# Recognition of a DUF1934 sheet by a helical minibinder

A β-sheet surface mixes nonpolar side chains with charged and polar ones, and a partner that covers it must repay the cost of displacing water from both kinds. Here the sheet belongs to a DUF1934 domain-containing protein from Bacillaceae, and the partner is a 92-residue helical minibinder.

Target sequence: MTEEKSNAAKEVMVRLKTKIEHEDDVENIELVTFGTLHHMPNATYVRYIEHVENNGKINTTVKYDGNEMIIIRSGAVKMKQLFKIGSVTEGSYDSIHGTLDLSTHTNALSHTVNKETNEEEFKVSYHLFLQDENVGHYHLTLTVKEEKK

Starting binder: QREREREADERFISEAFEAIESGRRRLSRSELARLFRLLLRDGSEAAGRAALLASREQSPEERERFYREDLESEDPELREFARLYLAARARR

Modelled complex:
């Protein structure tokens, strides 16, 4: 039991909140789903599935190693975005509509664990650039809560 | 009306990518901002509750198979995850 708890995937409820600020507009997007949380030797992983129209699926993996965060989406959409404080990182978004190159300037990146509830929170704040244009200030908050019973 | 808005958003997305690929029309900053917001919103707005229910009903075997398929992913980060996951599983 103890060793399995140390290495076992945890089934979790996943809440992703995205706040987008562009000029005078503010938009909030929220996704609630279920997935798994994995504490590996070198990184923590959160994995979940998004269902989109026409029965498509997007498998999402969030990796955080204490310094950098990577979000990878695969399936109906292919997307990879690296977050590294103080760096401009290059990424991509591919869909049936076409391909979009992303540039990300990360302002803040954090991971916290509530010691009383064991809920984990991953936060990133960044500016997104498409075709060299700043298209907004993005704030992601990913919260995972262990699903039991 | 929601169907009409969704169809308009899909047409905008398609036309935006056509413009990007062809180079015939340059998208404004506002158009690019709208494009990515719509791409992010698509899954959460239209399928959020359905996705929640479907995720709860996915069998453990299906989740396991999904993780194993990452061994052949084009993305090295997903391959690394799969390798670490399977190695941990082998230790029992």
């Amino acid at each position: 039991m103890t060793e399995e708890k140390s290495n076992a995937a945890k089934e979790v409820m996943v809440r992703l909140k995205t706040k987008i600020e562009h000029e005078d507009d503010v938009e909030n997007i929220e996704l609630v789903t279920f997935g798994t949380l994995h504490h590996m030797p070198n990184a923590t992983y959160v994995r979940y599935i998004e269902h989109v129209e026409n029965n498509g699926k997007i498998n999402t993996t969030v990796k955080y190693d204490g310094n950098e965060m990577i979000i990878i989406r695969s399936g109906a959409v292919k997307m990879k975005q690296l977050f590294k404080i103080g760096s401009v990182t290059e990424g991509s978004y591919d869909s049936i509509h076409g391909t979009l190159d992303l540039s990300t300037h990360t302002n803040a990146l954090s991971h916290t664990v509530n010691k009383e509830t064991n809920e984990e929170e991953f936060k990133v704040s960044y500016h997104l650039f498409l075709q060299d244009e700043n298209v907004g200030h993005y704030h992601l908050t990913l919260t995972v809560k262990e699903e039991k019973k | 009306q929601r169907e009409r808005e969704r169809e308009a958003d899909e047409r905008f997305i398609s036309e935006a990518f056509e413009a990007i690929e062809s180079g015939r029309r340059r998208l404004s900053r506002s158009e690019l901002a709208r494009l990515f917001r719509l791409l992010l919103r698509d899954g959460s707005e239209a399928a959020g509750r359905a996705a929640l229910l479907a995720s709860r009903e996915q069998s453990p075997e299906e989740r396991e198979r999904f993780y194993r398929e990452d061994l052949e992913s084009e993305d090295p980060e997903l391959r690394e995850f799969a390798r670490l996951y399977l190695a941990a599983r082998a230790r029992r």

All structures and binding changes described here are computational predictions rather than observations. Each candidate is compared with the parent sequence, the best design up to that point. Mutations are always in the binder.

1. The mutation p.Leu39Trp replaces a helix 2 leucine that rests against target Tyr93. The candidate is far inferior by the score. No reliable complex is predicted, possibly because the indole is too bulky for this position.

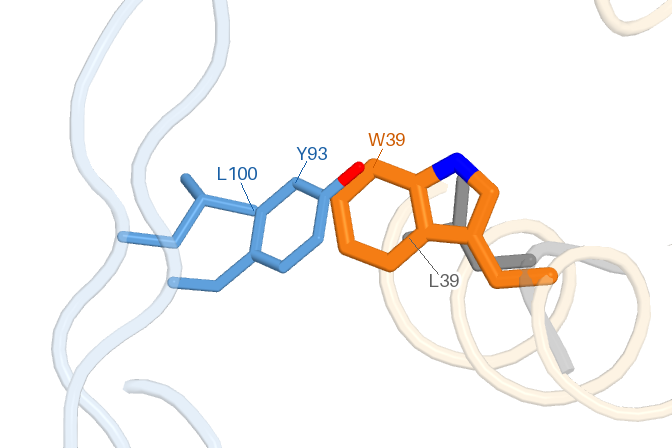
Close-up of p.Leu39Trp with target Tyr93 and Leu100; in the close-ups, old side chains are gray, new ones orange and target residues blue. Only one of the repeated predictions is pictured each time, with dashes for its possible hydrogen bonds; the text counts only contacts that most of the models share.

2. Also in helix 2, p.Leu32Asp alters a residue lying against target Leu130, Gln131 and Glu133. By the score, the result is greatly inferior. The binder has no dependable placement; a carboxylate would probably be costly to bury against Leu130 and repelled by Glu133.

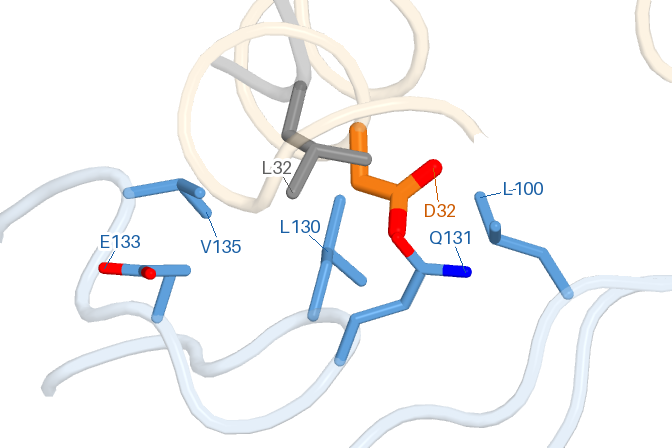
The p.Leu32Asp mutation, overlaid on the parent's pose, near target Leu130, Gln131 and Glu133.

3. Two helix 5 mutations come together, p.Phe81Met and p.Leu84Arg. Phe81 contacts target His38, Tyr45 and Arg47, while Leu84 only grazes target Met40. The candidate is about level with the parent sequence, which is retained. Met81 trades Arg47 for Met40, and Arg84 reaches target Asn7. Elsewhere, binder Gln58 and Glu62 gain hydrogen bonds, while binder Asp75 loses its salt bridge to target Lys80. Gains and losses may cancel.

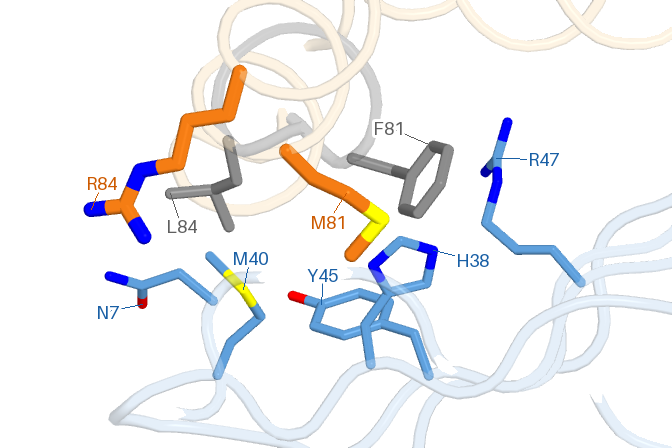
The p.Phe81Met and p.Leu84Arg mutations with target Asn7, His38, Met40, Tyr45 and Arg47.

4. In the loop after helix 3, p.Glu57Pro replaces a residue with no persistent target contact. This candidate is superior by the score and becomes the parent sequence. Pro57 lies against target Phe34, and binder Glu69 gains a hydrogen bond to target Asn59. Proline plausibly offers the aromatic ring a nonpolar partner while stiffening the loop.

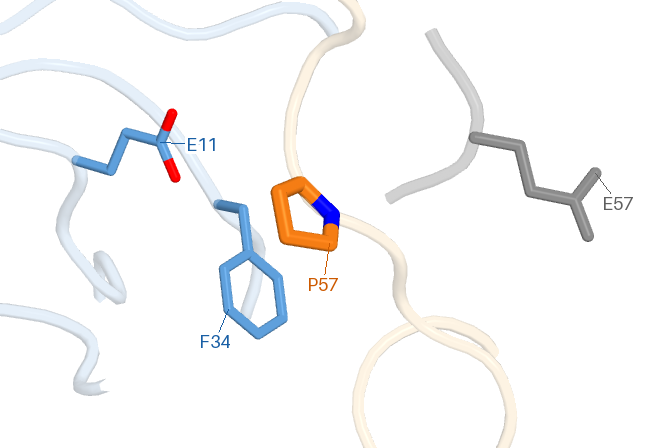
The p.Glu57Pro mutation with target Glu11 and Phe34.

5. With p.Leu39Ala, the side chain that meets target Tyr93 shrinks to a methyl group. The score ranks this candidate as far inferior, and no trustworthy binding mode emerges. Since both a larger and a smaller residue fare badly, the position appears to need a close match in size.

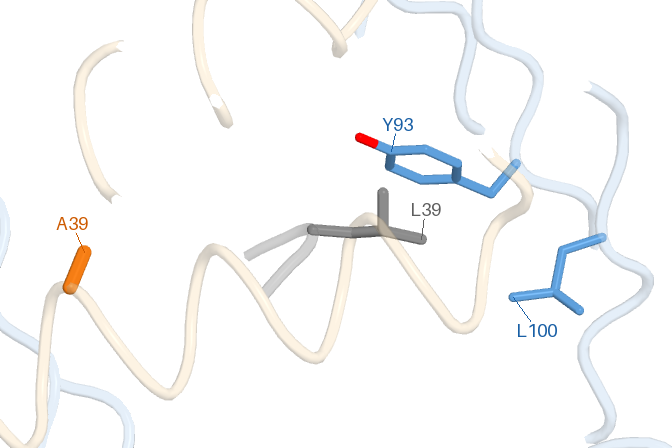
The p.Leu39Ala mutation, overlaid on the parent's pose, with target Tyr93 and Leu100.

6. The mutation p.Leu84Phe puts a ring where leucine brushes target Met40 and Asn42. The candidate is inferior by the score. Phe84 does make contact with target Met40 and Pro41, so contacts alone do not explain the decline; a rigid ring may fit this edge awkwardly.

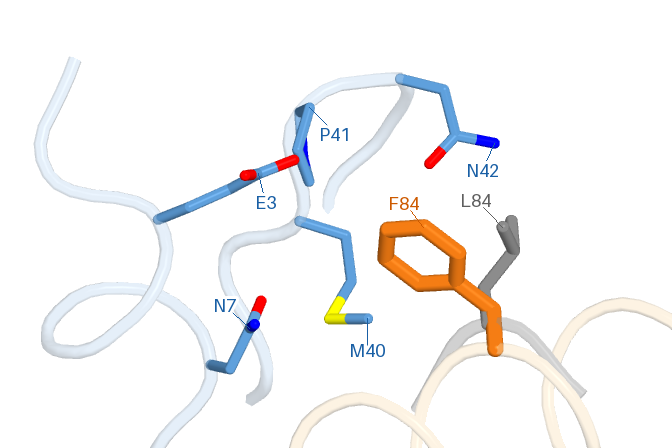
The p.Leu84Phe mutation beside target Met40, Pro41 and Asn42.

7. In helix 2, p.Arg41Lys changes a residue that forms a salt bridge with target Glu27 and touches target Ile29. The score is essentially unchanged, and arginine stays. Lysine preserves both interactions, suggesting that either long, positive side chain serves.

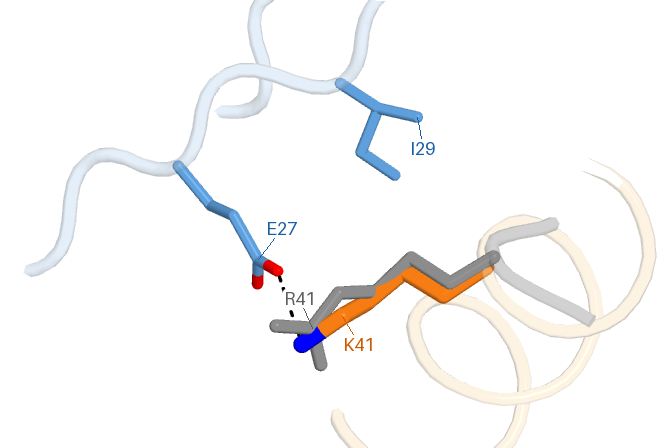
The p.Arg41Lys mutation with target Glu27 and Ile29.

8. Next, p.Phe81Arg replaces the ring seated among target His38, Tyr45 and Arg47. This candidate proves greatly inferior by the score. The model cannot place the binder with confidence. A positive charge beside Arg47 is a likely cause, since uncharged methionine is tolerated here in candidate 3, albeit alongside another mutation.

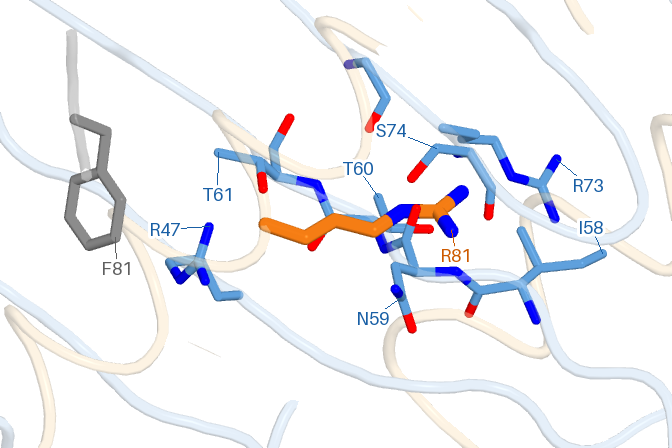
The p.Phe81Arg mutation, overlaid on the parent's pose, with target residues including Arg47, Asn59, Thr61 and Ile72.

9. The mutations p.Ser55Ala and p.Leu84Met are combined. Ser55, in the loop after helix 3, touches target Phe34, and Leu84 only skims target Met40 and Asn42. The pair is superior by the score, and both enter the parent sequence. Ala55 keeps the Phe34 contact, Met84 settles against Met40 and Asn42, and binder Ala88 gains contact with target Asn7. Removing a hydroxyl beside an aromatic ring could help, as could methionine's flexibility, but their contributions cannot be separated.

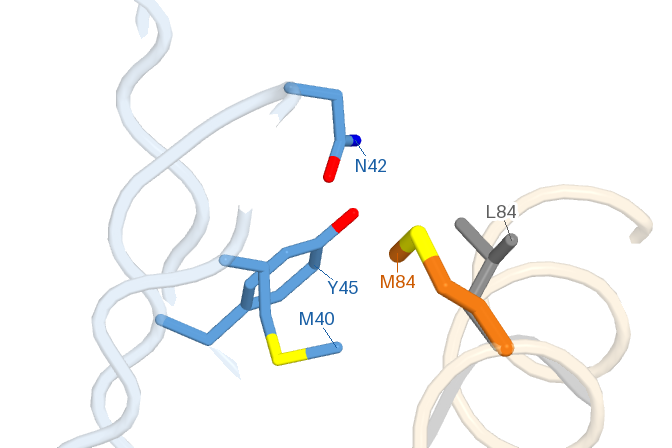
The p.Leu84Met mutation with target Met40, Asn42 and Tyr45.

10. In helix 3, p.Leu53Ile exchanges isomers at a position lacking any lasting target contact. By the score, the candidate is comparable to the parent sequence, and leucine remains. Isoleucine does not engage the target either, which probably accounts for the indifference.

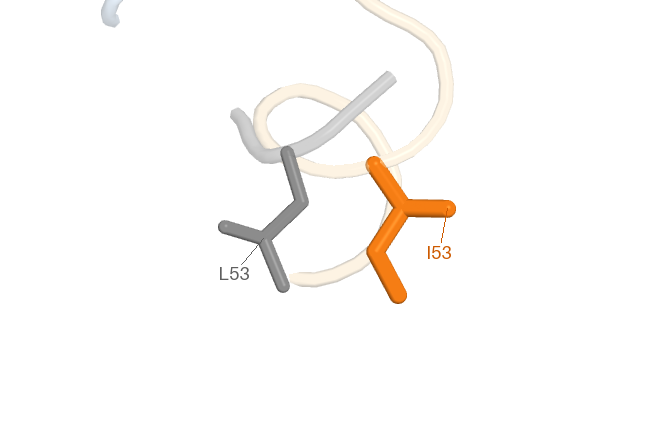
The p.Leu53Ile mutation, with no target residue near enough to be drawn.

11. This candidate carries p.Leu32Ala and p.Asp75Glu. Leu32 contacts target Leu130, Gln131 and Glu133; Asp75, in the loop before helix 5, touches target Ile72 and pairs with target Lys80. The combination is inferior by the score. Ala32 retains only Leu130, whereas Glu75 keeps both Ile72 and the salt bridge. Binder Phe36 also loses target Tyr93, and several polar contacts rearrange. Thinner packing along helix 2 is a plausible cause, although neither mutation is tested alone.

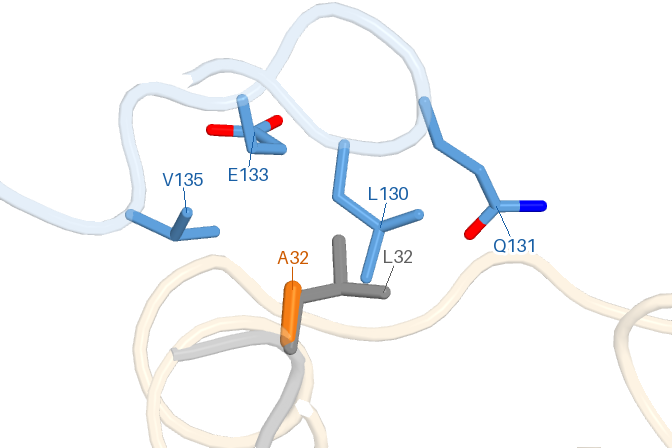
The p.Leu32Ala mutation with target Leu130, Gln131, Glu133 and Val135.

12. The mutation p.Glu45Gly removes a helix 3 side chain that has no consistent partner on the target. The score rates the candidate superior, making it the parent sequence. Gly45 makes only a glancing contact with target Ile29, too little to explain the gain. Removing bulk and charge near that nonpolar residue may ease the approach.

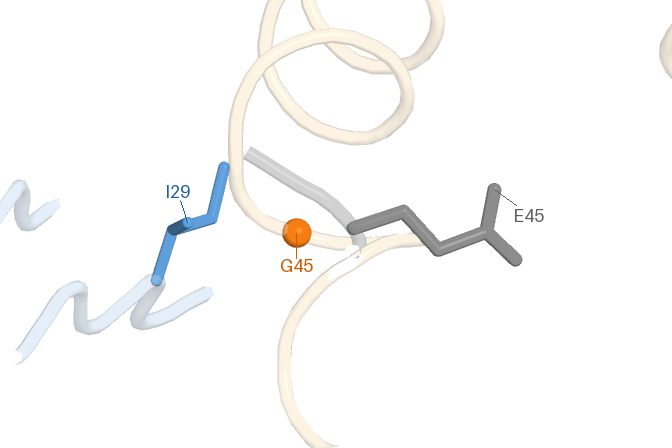
The p.Glu45Gly mutation near target Ile29.

13. In helix 5, p.Tyr85Asn replaces a ring lying against target His38 and Met40. The result is far inferior by the score. Asn85 forms a hydrogen bond with His38 but loses Met40, and binder Tyr67 parts from target His38 and Arg47. The new bond apparently cannot replace a broad aromatic surface that may also support neighboring contacts.

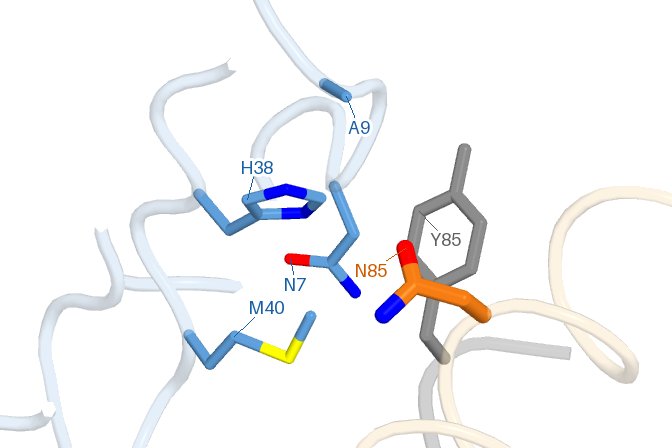
The p.Tyr85Asn mutation with target Asn7, Ala9, His38 and Met40.

14. The mutation p.Gln58Tyr changes a loop residue that touches target Gly35 and Ile49 and hydrogen-bonds to the backbone of target Arg47. By the score, this candidate is greatly inferior. Tyr58 adds contacts with target Thr36 and Tyr48 and bonds instead to the Tyr48 and Ile49 backbone. However, binder Arg63 loses Thr36, and binder Glu69 loses its salt bridge to target Lys57. The larger residue may gain its contacts by displacing helix 4.

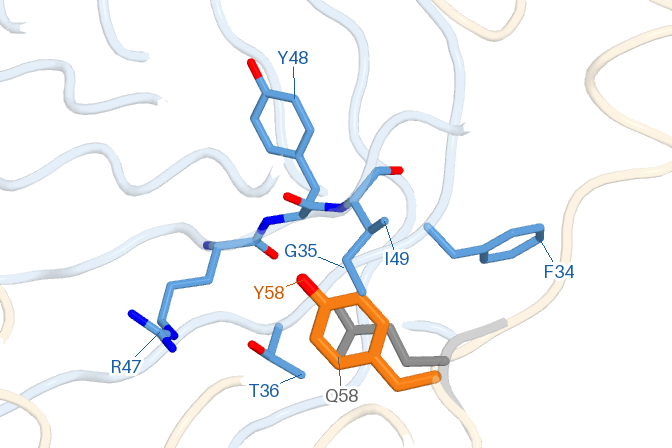
The p.Gln58Tyr mutation with target Gly35, Thr36, Arg47, Tyr48 and Ile49.

15. In helix 3, p.Ala46Gly removes a methyl group that makes no sustained target contact in the parent sequence. The score shows no clear difference, and alanine is kept. Gly46 likewise has no partner, so little seems to depend on this methyl, though binder Leu52 gains contact with target Glu50.

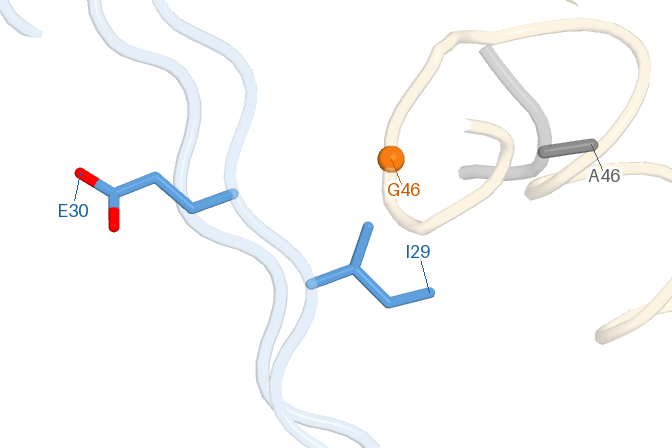
The p.Ala46Gly mutation near target Ile29 and Glu30.

The best design overall is candidate 12, which carries p.Glu45Gly, p.Ser55Ala, p.Glu57Pro and p.Leu84Met. It is far superior to the starting binder by the score, and its interface is predicted with confidence.

Final binder: QREREREADERFISEAFEAIESGRRRLSRSELARLFRLLLRDGSGAAGRAALLAARPQSPEERERFYREDLESEDPELREFARMYLAARARR

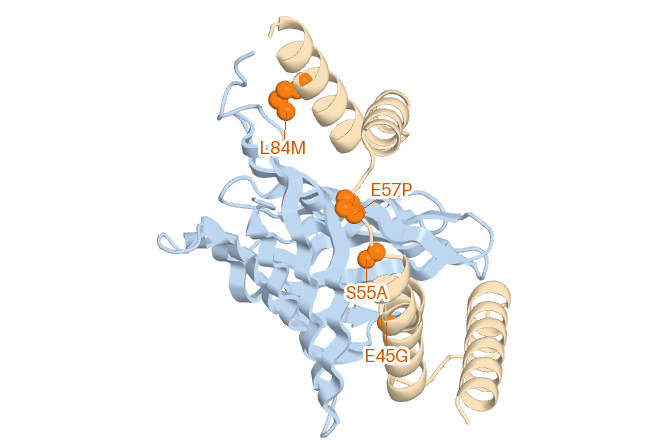
The final complex, with the target pale blue, the binder pale orange and side chains that differ from the start as orange spheres.

The predictions favor well-fitted nonpolar side chains in two regions. On helix 2, binder Leu32 and Leu39 meet target Leu130 and Tyr93, flanking binder Phe36, which is not tested. On helix 5, binder Phe81 and Tyr85 cover target His38, Met40, Tyr45 and Arg47, with flexible Met84 at the edge. In the loop between helices 3 and 4, the predictions favor compact nonpolar residues against target Phe34 and glutamine at binder position 58. Glycine suits binder position 45, and either arginine or lysine at position 41 can pair with target Glu27.

They disfavor charge at binder positions 32 and 81, large size changes at 39, loss of the ring at 85, and aromatic bulk at 58 or 84. An added contact seems worthwhile only when the surrounding fit survives.